Changing a nanobody against a ribonuclease P protein

The starting design was a nanobody of 117 residues, set against the protein component of ribonuclease P from a Flavobacteriales bacterium. Nothing was measured: every structure and binding outcome here was computed. Residues are numbered sequentially along each chain, not by an antibody scheme.

Target: MSKHTFGKSHRLKSKKQIEWLFVEGNSFIEFPLRVVWLCTEATESSVQIAFSISKKSLPKAVHRNHVKRLLRDSYRRQNQALKSMVHEKGKQLQMMFIFLDKQLWKYHDLDNKISVTLKRLQEEL

Starting nanobody: QVQLQESGGGLVQPGGSLRLSCAASGFTSSDFLLRWYRQAPGEEREFVAFIDLILDITNYADSVKGRFTISRDNGKNTLYLQMNSLKPEDTAVYFCVAHDEDNNKSWGQGTQVTVSS

This is the structural model for those sequences.
């Protein structure tokens, strides 16, 4: 049994929030993922994430939705160490994971890449 | 590591135009988030414009929207800022900034823009 559910307060939804993320945020590539992220001081810690796949990468919506679901599921399973670190540091973290490849990936390979990406984020915090 | 050099600044009358250039050595297709900032005397640096080469989007500070245009020429490894309808409040040192794949920011040295009658 698992408490890896993704509540509505954990999603980055606001157009202005997303614009601010690109204006002020930091970015790195851990192919096939680009991560844009912003970490700020906060009285209540939070971690918010969005997943994006452009039509340039995957033209068909069914493929984009498939990859987005895989990324979301993998993140949900693996995010606890990152969330704990953000909480312990008294921070607020906003981020966007962007899929860059033009090919579908198997879940196992994406899952490994999410693991590496989350470890790298913790090193950047 | 990208190295950046701004040019194109100068003295111009209100209502005039300038085009700033930011030449990059080591600029590659993996340098994907490119920005212009400016800093007036005694002020903090403020955001002017960005272009994201992966998502193919641009954005501008409200104070320059409609007057400034950011662009890039991949063939010349050059980032541009076209500045039209210049006002005295646009007076500042303008900087270009690029992110590399390791999340290091590279800043240029800056170019002075002075808008004065």
């Amino acid at each position: 049994m698992s408490k890896h559910t993704f509540g509505k307060s954990h999603r980055l939804k606001s157009k202005k929030q997303i614009e601010w993320l690109f204006v002020e945020g930091n970015s790195f590539i851990e192919f096939p993922l680009r991560v844009v992220w912003l970490c700020t001081e906060a009285t209540e810690s939070s971690v918010q994430i969005a997943f994006s796949i452009s039509k340039k990468s995957l033209p068909k919506a069914v493929h984009r939705n498939h990859v987005k679901r895989l990324l979301r599921d993998s993140y949900r399973r693996q995010n606890q160490a990152l969330k704990s670190m953000v909480h312990e540091k008294g921070k607020q973290l906003q981020m966007m994971f962007i899929f860059l490849d033009k090919q579908l990936w198997k879940y196992h390979d994406l899952d490994n890449k999410i693991s590496v990406t989350l470890k790298r984020l913790q090193e950047e915090l | 590591q990208v190295q950046l050099q701004e040019s194109g600044g100068g003295l111009v009358q209100p209502g005039g135009s300038l085009r700033l250039s930011c030449a990059a050595s080591g600029f590659t297709s993996s340098d994907f988030l490119l920005r212009w900032y400016r800093q007036a005397p005694g002020e903090e640096r403020e955001f002017v414009a960005f272009i994201d080469l992966i998502l193919d989007i641009t954005n501008y500070a409200d104070s320059v929207k409609g007057r400034f245009t950011i662009s890039r020429d991949n063939g010349k490894n050059t980032l541009y800022l076209q500045m039209n309808s210049l006002k005295p409040e646009d007076t500042a040192v303008y900087f270009c900034v690029a992110h590399d794949e390791d999340n290091n920011k590279s800043w240029g040295q800056g170019t002075q823009v002075t808008v004065s009658s």

The binder lay across a target helix and the neighbouring strands. Its Phe47 and Phe50 covered the target's Val23, Phe50 and Leu55 met Phe22, and Arg35 and Tyr37 hydrogen-bonded to the nearby backbone. Binder Phe32 rested on target Ile29 and Arg34, while Asp52, Asp56 and Asp102 formed salt bridges with the target's Arg34, Lys56 and Arg120, respectively. Each step changed the binder and was compared with the incumbent, the best design so far.

Step 1. With glutamate in place of Asp56 and Asp102, and aspartate in place of Asn59, predicted affinity was lower. The variant could not be placed reliably. Longer acids may have fitted the salt bridges to target Lys56 and Arg120 less well, and Asp59 would have brought negative charge near target Glu19.

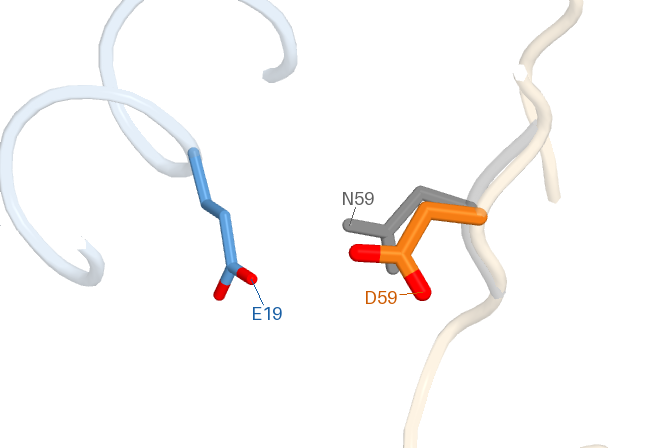
Aspartate in place of Asn59 near target Glu19, overlaid on the earlier pose, with the old side chain gray, the new one orange and the target's residues blue. Only one of the repeated predictions is pictured each time, with dashes for its possible hydrogen bonds; the discussion ignores those that don't recur across predictions.

Step 2. Tyrosine in place of Phe32 and proline in place of Ile54 left the design behind in the prediction, with its position uncertain. The old residues had lain against target Ile29, Arg34 and Leu100. An added hydroxyl or a constrained CDR2 backbone could have disturbed that fit.

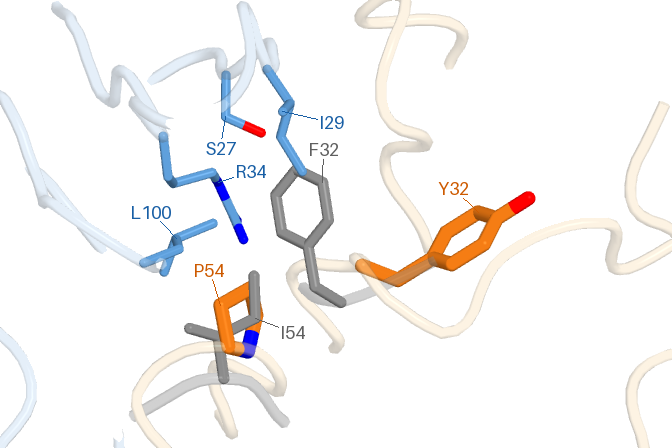
Pro54 and Tyr32 with target Ser27, Ile29, Arg34 and Leu100.

Step 3. The modelled interaction got much weaker with aspartate in place of Phe32, tyrosine in place of Leu33 and glutamine in place of Asp56. No dependable pose emerged. The changes removed the ring covering target Ile29 and the charge pairing with Lys56, and added bulk near Phe22; any of these could have mattered.

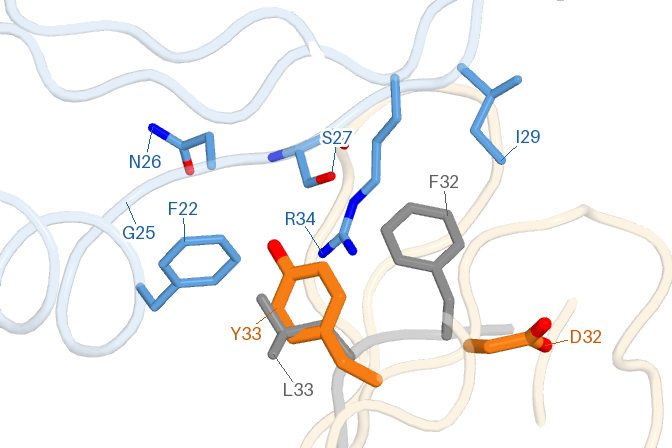
Tyr33 and Asp32, overlaid on the earlier pose, near target Phe22, Ile29 and Arg34.

Step 4. Isoleucine in place of Phe32, asparagine in place of His99 and lysine in place of Glu101 came out ahead in the prediction and became the incumbent. The binder shifted. Ile32 only grazed target Ser27, while binder Asp31 took over the contacts with Ile29 and Arg34 and hydrogen-bonded to Ser27. Asn99 sat closer against target Asn26, and position 101 traded a backbone bond to Arg120 for slight contact with Glu124. The new seating may have mattered more than any one side chain.

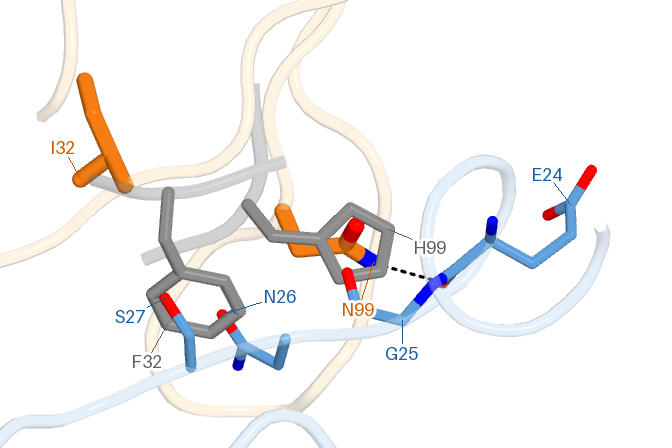
Asn99 and Ile32 near target Glu24 to Ser27, with the old binder overlaid on the new pose.

Step 5. Aspartate in place of both Ser30 and Asn59 left predicted affinity about the same, and the incumbent stayed. Asp30 gained a hydrogen bond to the backbone of target Ile29, but Asp59 exchanged a hydrogen bond with Glu19 for a close approach of like charges. Gain and loss may have cancelled.

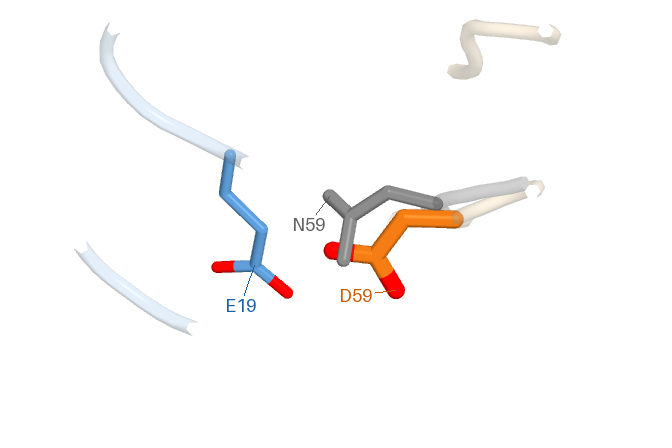
Aspartate in place of Asn59 beside target Glu19.

Step 6. Predicted affinity was higher with valine in place of Leu55 and arginine in place of Asn59, and both were carried forward. Valine kept leucine's contacts with target Phe22 and Ile98. Arginine turned the hydrogen bond with Glu19 into a salt bridge, the likelier source of the gain. Binder Ser29 and Ser30 also picked up bonds to the backbone of target Ser27 and Ile29.

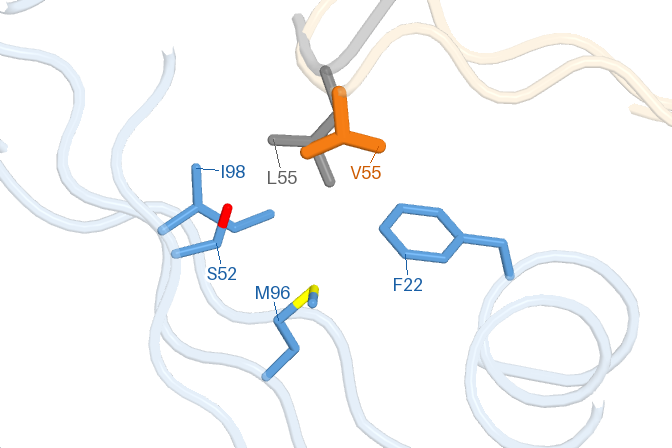
Valine in place of Leu55 among target Phe22, Met96 and Ile98.

Step 7. Glycine in place of Asp31, with leucine in place of Ile54, came out far behind in the prediction. Glycine gave up the hydrogen bond to target Ser27 and the salt bridge with Arg34. Leu54 reached target Leu100, but the binder moved and its Ser29 and Ser30 lost their bonds to the target backbone. A more flexible CDR1 may have contributed.

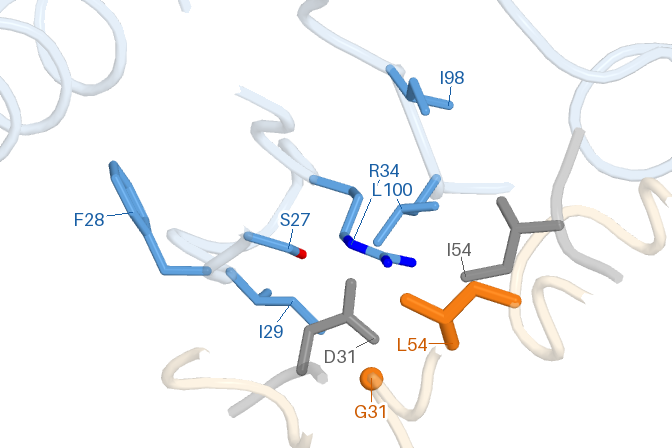
Gly31 and Leu54 with target Ser27, Ile29, Arg34 and Leu100.

Step 8. Arginine in place of Val55 and threonine in place of Asn99 made the modelled interaction much weaker, and no trustworthy placement was found. Valine had occupied a nonpolar patch on target Phe22 and Ile98, probably a poor home for a charge. Shorter threonine might also have missed asparagine's bonds to the backbone of Glu24 and Gly25.

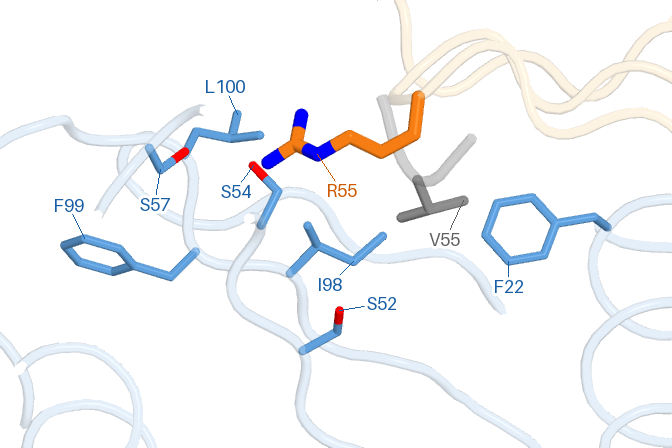
Arginine in place of Val55, overlaid on the earlier pose, near target Phe22, Ile98 and Leu100.

Step 9. With leucine in place of both Phe50 and Asp100, predicted affinity was much lower. Leu50 still met target Phe22 and Val23, and Leu100 kept its backbone bond to Asn26, so the local contacts explained little. CDR1 lost hydrogen bonds to target Ser27 and Ile29, perhaps because the smaller residue at 50 supported the binder differently.

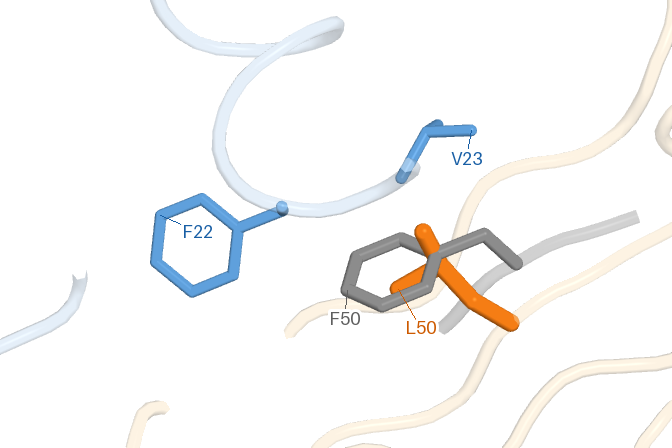
Leucine in place of Phe50 against target Phe22 and Val23.

Step 10. Glutamine in place of Asp31 and tryptophan in place of Leu33 put the design far behind in the prediction. Tryptophan extended leucine's reach to target Gly25 and Val36, but Gln31 made no lasting contact, and the bonds from binder Ser29 and Ser30 disappeared. The large ring may have wedged CDR1 away from the strand.

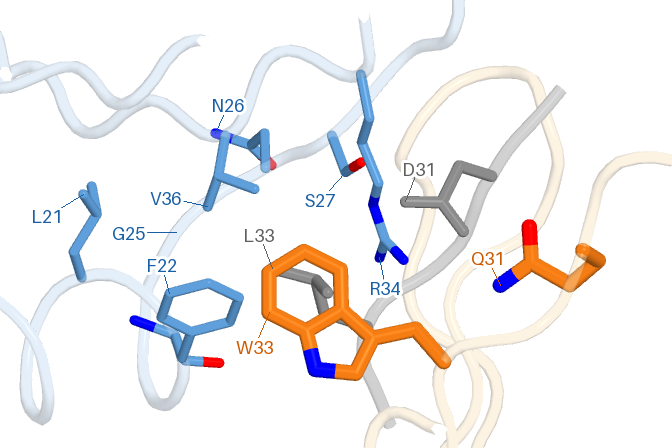
Trp33 and Gln31 with target Phe22, Ser27, Arg34 and Val36.

Step 11. The modelled interaction got weaker with isoleucine in place of Val55 and asparagine in place of Arg59. Isoleucine retained the contacts with target Phe22 and Ile98. Asparagine could hydrogen-bond to Glu19 but not balance its charge, which made the lost salt bridge the more plausible cause.

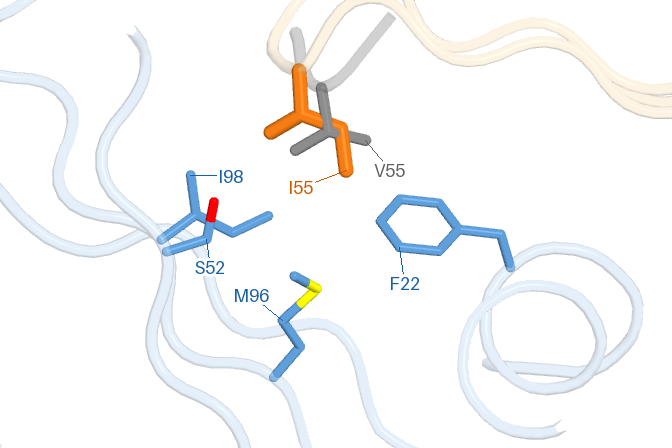
Isoleucine in place of Val55 among target Phe22, Met96 and Ile98.

Step 12. Glutamate in place of Asp31 and tyrosine in place of Leu33 gave much lower predicted affinity. Despite keeping the charge, Glu31 lost target Arg34 and Ser27 and rested only on Ile29. Tyr33 bonded to the backbone of Phe22, but binder Ser29 and Ser30 again let go of the strand, consistent with crowding by an aromatic at 33.

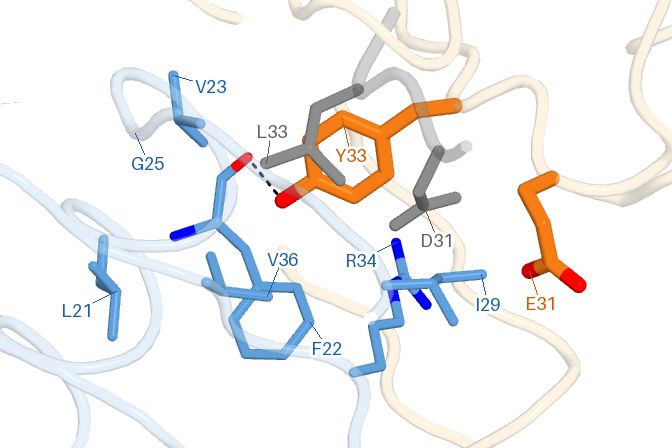
Tyr33 and Glu31 with target Phe22, Ile29 and Arg34.

Step 13. Asparagine in place of Arg59, alone, came out far behind in the prediction. The salt bridge with target Glu19 reverted to a hydrogen bond, and CDR1 and CDR3 lost bonds to the target backbone. This isolated the value of arginine. The milder loss in step 11 suggested that the larger Ile55 had partly compensated.

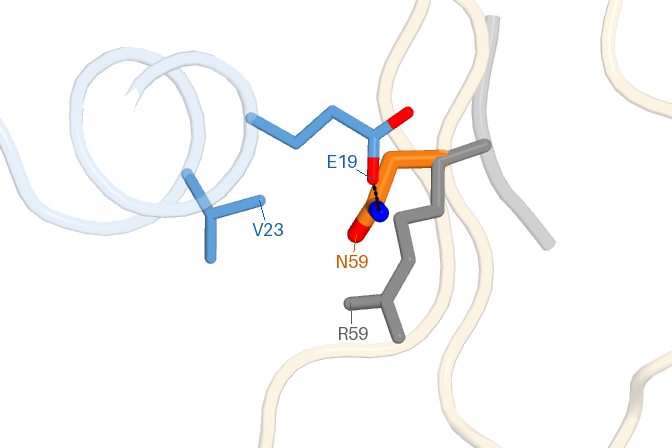
Asparagine in place of Arg59 beside target Glu19 and Val23.

Step 14. With leucine in place of Asp31, the modelled interaction got stronger, and this became the incumbent. Leucine had no persistent target contact, so aspartate's bonds to Ser27 and Arg34 were lost, along with those of binder Ser29 and Ser30. As the binder resettled, Ile32 came onto target Ile29 and Arg34, and Tyr37 bonded to the backbone of Val23. The benefit seemed indirect. Losing Asp31's contacts was therefore not enough to explain steps 7, 10 and 12.

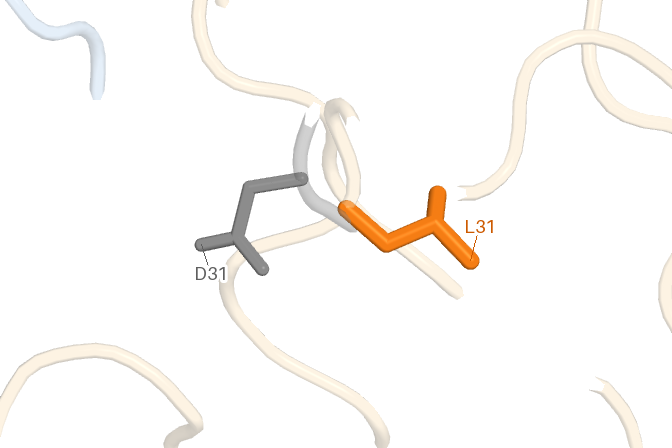
Leucine in place of Asp31, with the old binder overlaid on the new pose and no target residue near enough to draw.

Step 15. Predicted affinity was much lower with glutamine in place of Asp52, leucine in place of Ile54 and serine in place of Asn103. The variant's position was unresolved. Glutamine removed the charge paired with target Arg34, and serine was probably too short to replace asparagine's contacts with Ser27, Trp37 and Glu124. Leucine also altered the shape lying against Ile29 and Leu100.

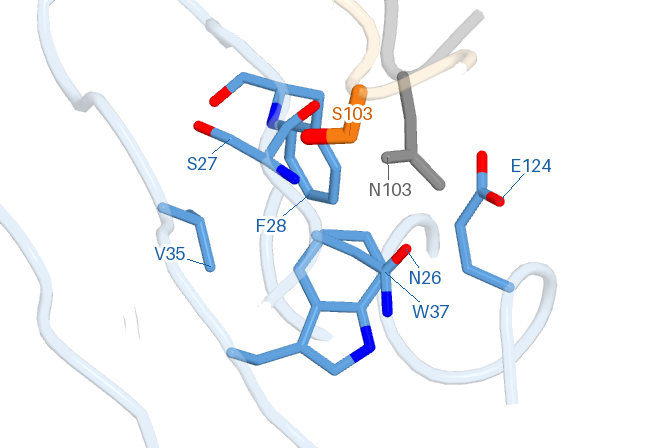
Serine in place of Asn103, overlaid on the earlier pose, near target Ser27, Trp37 and Glu124.

Step 16. Leucine in place of Val55 and arginine in place of Ile57 came out ahead in the prediction, and both were kept. In the incumbent, valine had reached only target Ile98; the longer leucine spanned Phe22 as well. Arg57 just brushed Phe22, where isoleucine had made no regular contact, and binder Ile32 and Asn99 gained contact with Ser27. Better filling at 55 was a plausible, though unisolated, cause.

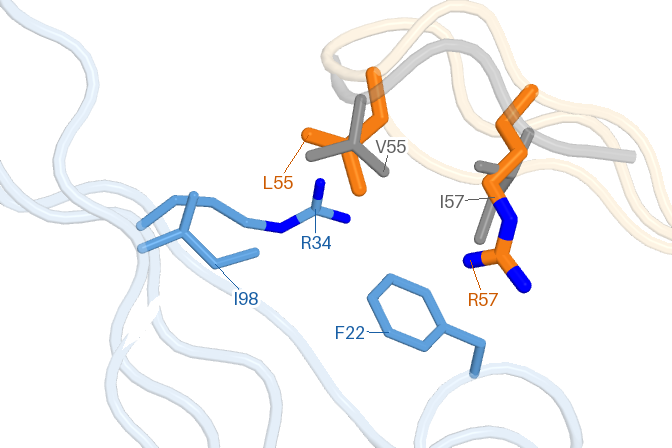
Leu55 and Arg57 with target Phe22, Arg34 and Ile98.

Step 17. Tyrosine in place of Phe50, aspartate in place of Ile54 and threonine in place of Arg59 left the modelled interaction much weaker. Tyrosine kept the contacts with target Phe22 and Val23. Asp54 gained a salt bridge with Arg34 but abandoned Ile29 and Leu100, and Thr59 could not pair with the charge of Glu19. The new bridge apparently did not repay those losses.

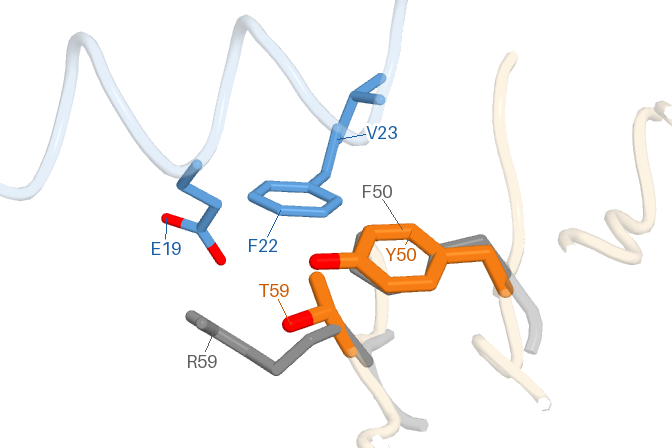
Tyr50 and Thr59 with target Glu19, Phe22 and Val23.

Step 18. With serine in place of Asp56, tyrosine in place of Asn99 and glycine in place of Asp100, predicted affinity was much lower. Ser56 gained a hydrogen bond to target Lys56, but Tyr99 lost asparagine's hold on Asn26 and Ser27, and binder Asn103 lost its bond to Trp37. A bulky ring beside a flexible glycine may have unsettled CDR3.

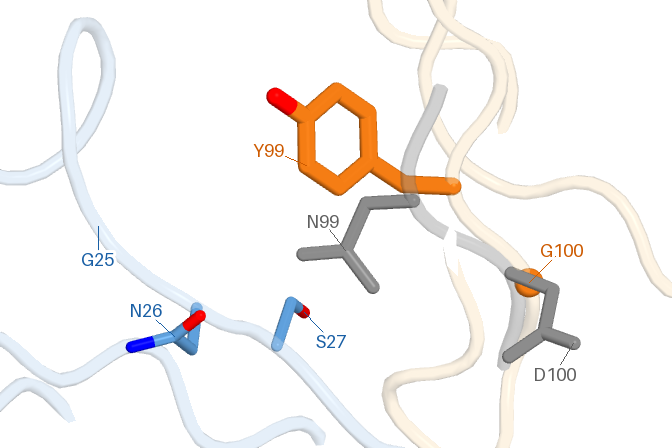
Tyr99 and Gly100 near target Gly25, Asn26 and Ser27.

The best design was that of step 16, far ahead of the start in the prediction and with a confidently modelled interface. It differed from the start by Leu31, Ile32, Arg57, Arg59, Asn99 and Lys101.

Final nanobody: QVQLQESGGGLVQPGGSLRLSCAASGFTSSLILLRWYRQAPGEEREFVAFIDLILDRTRYADSVKGRFTISRDNGKNTLYLQMNSLKPEDTAVYFCVANDKDNNKSWGQGTQVTVSS

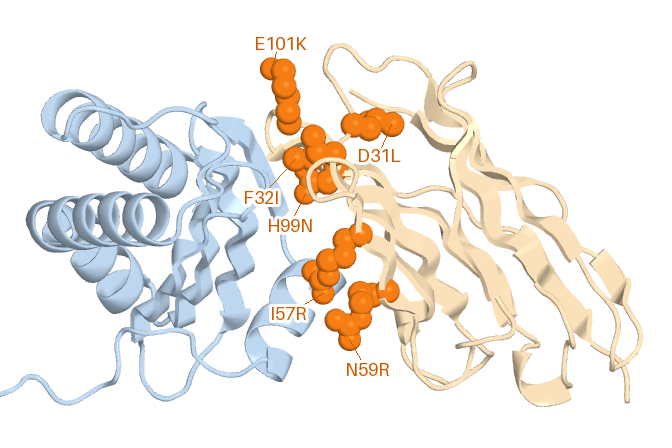
The final complex, with the target pale blue, the binder pale orange and the side chains that differ from the start as orange spheres.

The predictions favored nonpolar cover for the target's Phe22, Val23, Ile29, Ile98 and Leu100, supplied by binder Ile32, Phe47, Phe50, Ile54 and Leu55. Around it they favored complementary charges: Arg59 against target Glu19, the best-supported pairing, with Asp52 against Arg34 and Asp102 against Arg120. The exposed target backbone from Phe22 to Ile29 took hydrogen bonds from binder Arg35, Tyr37, Asn99, Lys105 and the main chains of Lys101 and Asn103, whose side chain also bonded to target Trp37 and Glu124. Leucine was preferred to aspartate at 31, despite making no steady contact.

The clearest thing to avoid was losing the positive charge at binder position 59. On weaker evidence, since these changes came with others, the predictions also disfavored aromatics at 33, a charge at 55, and replacing Phe50, Ile54 or the compact amides at 99 and 103.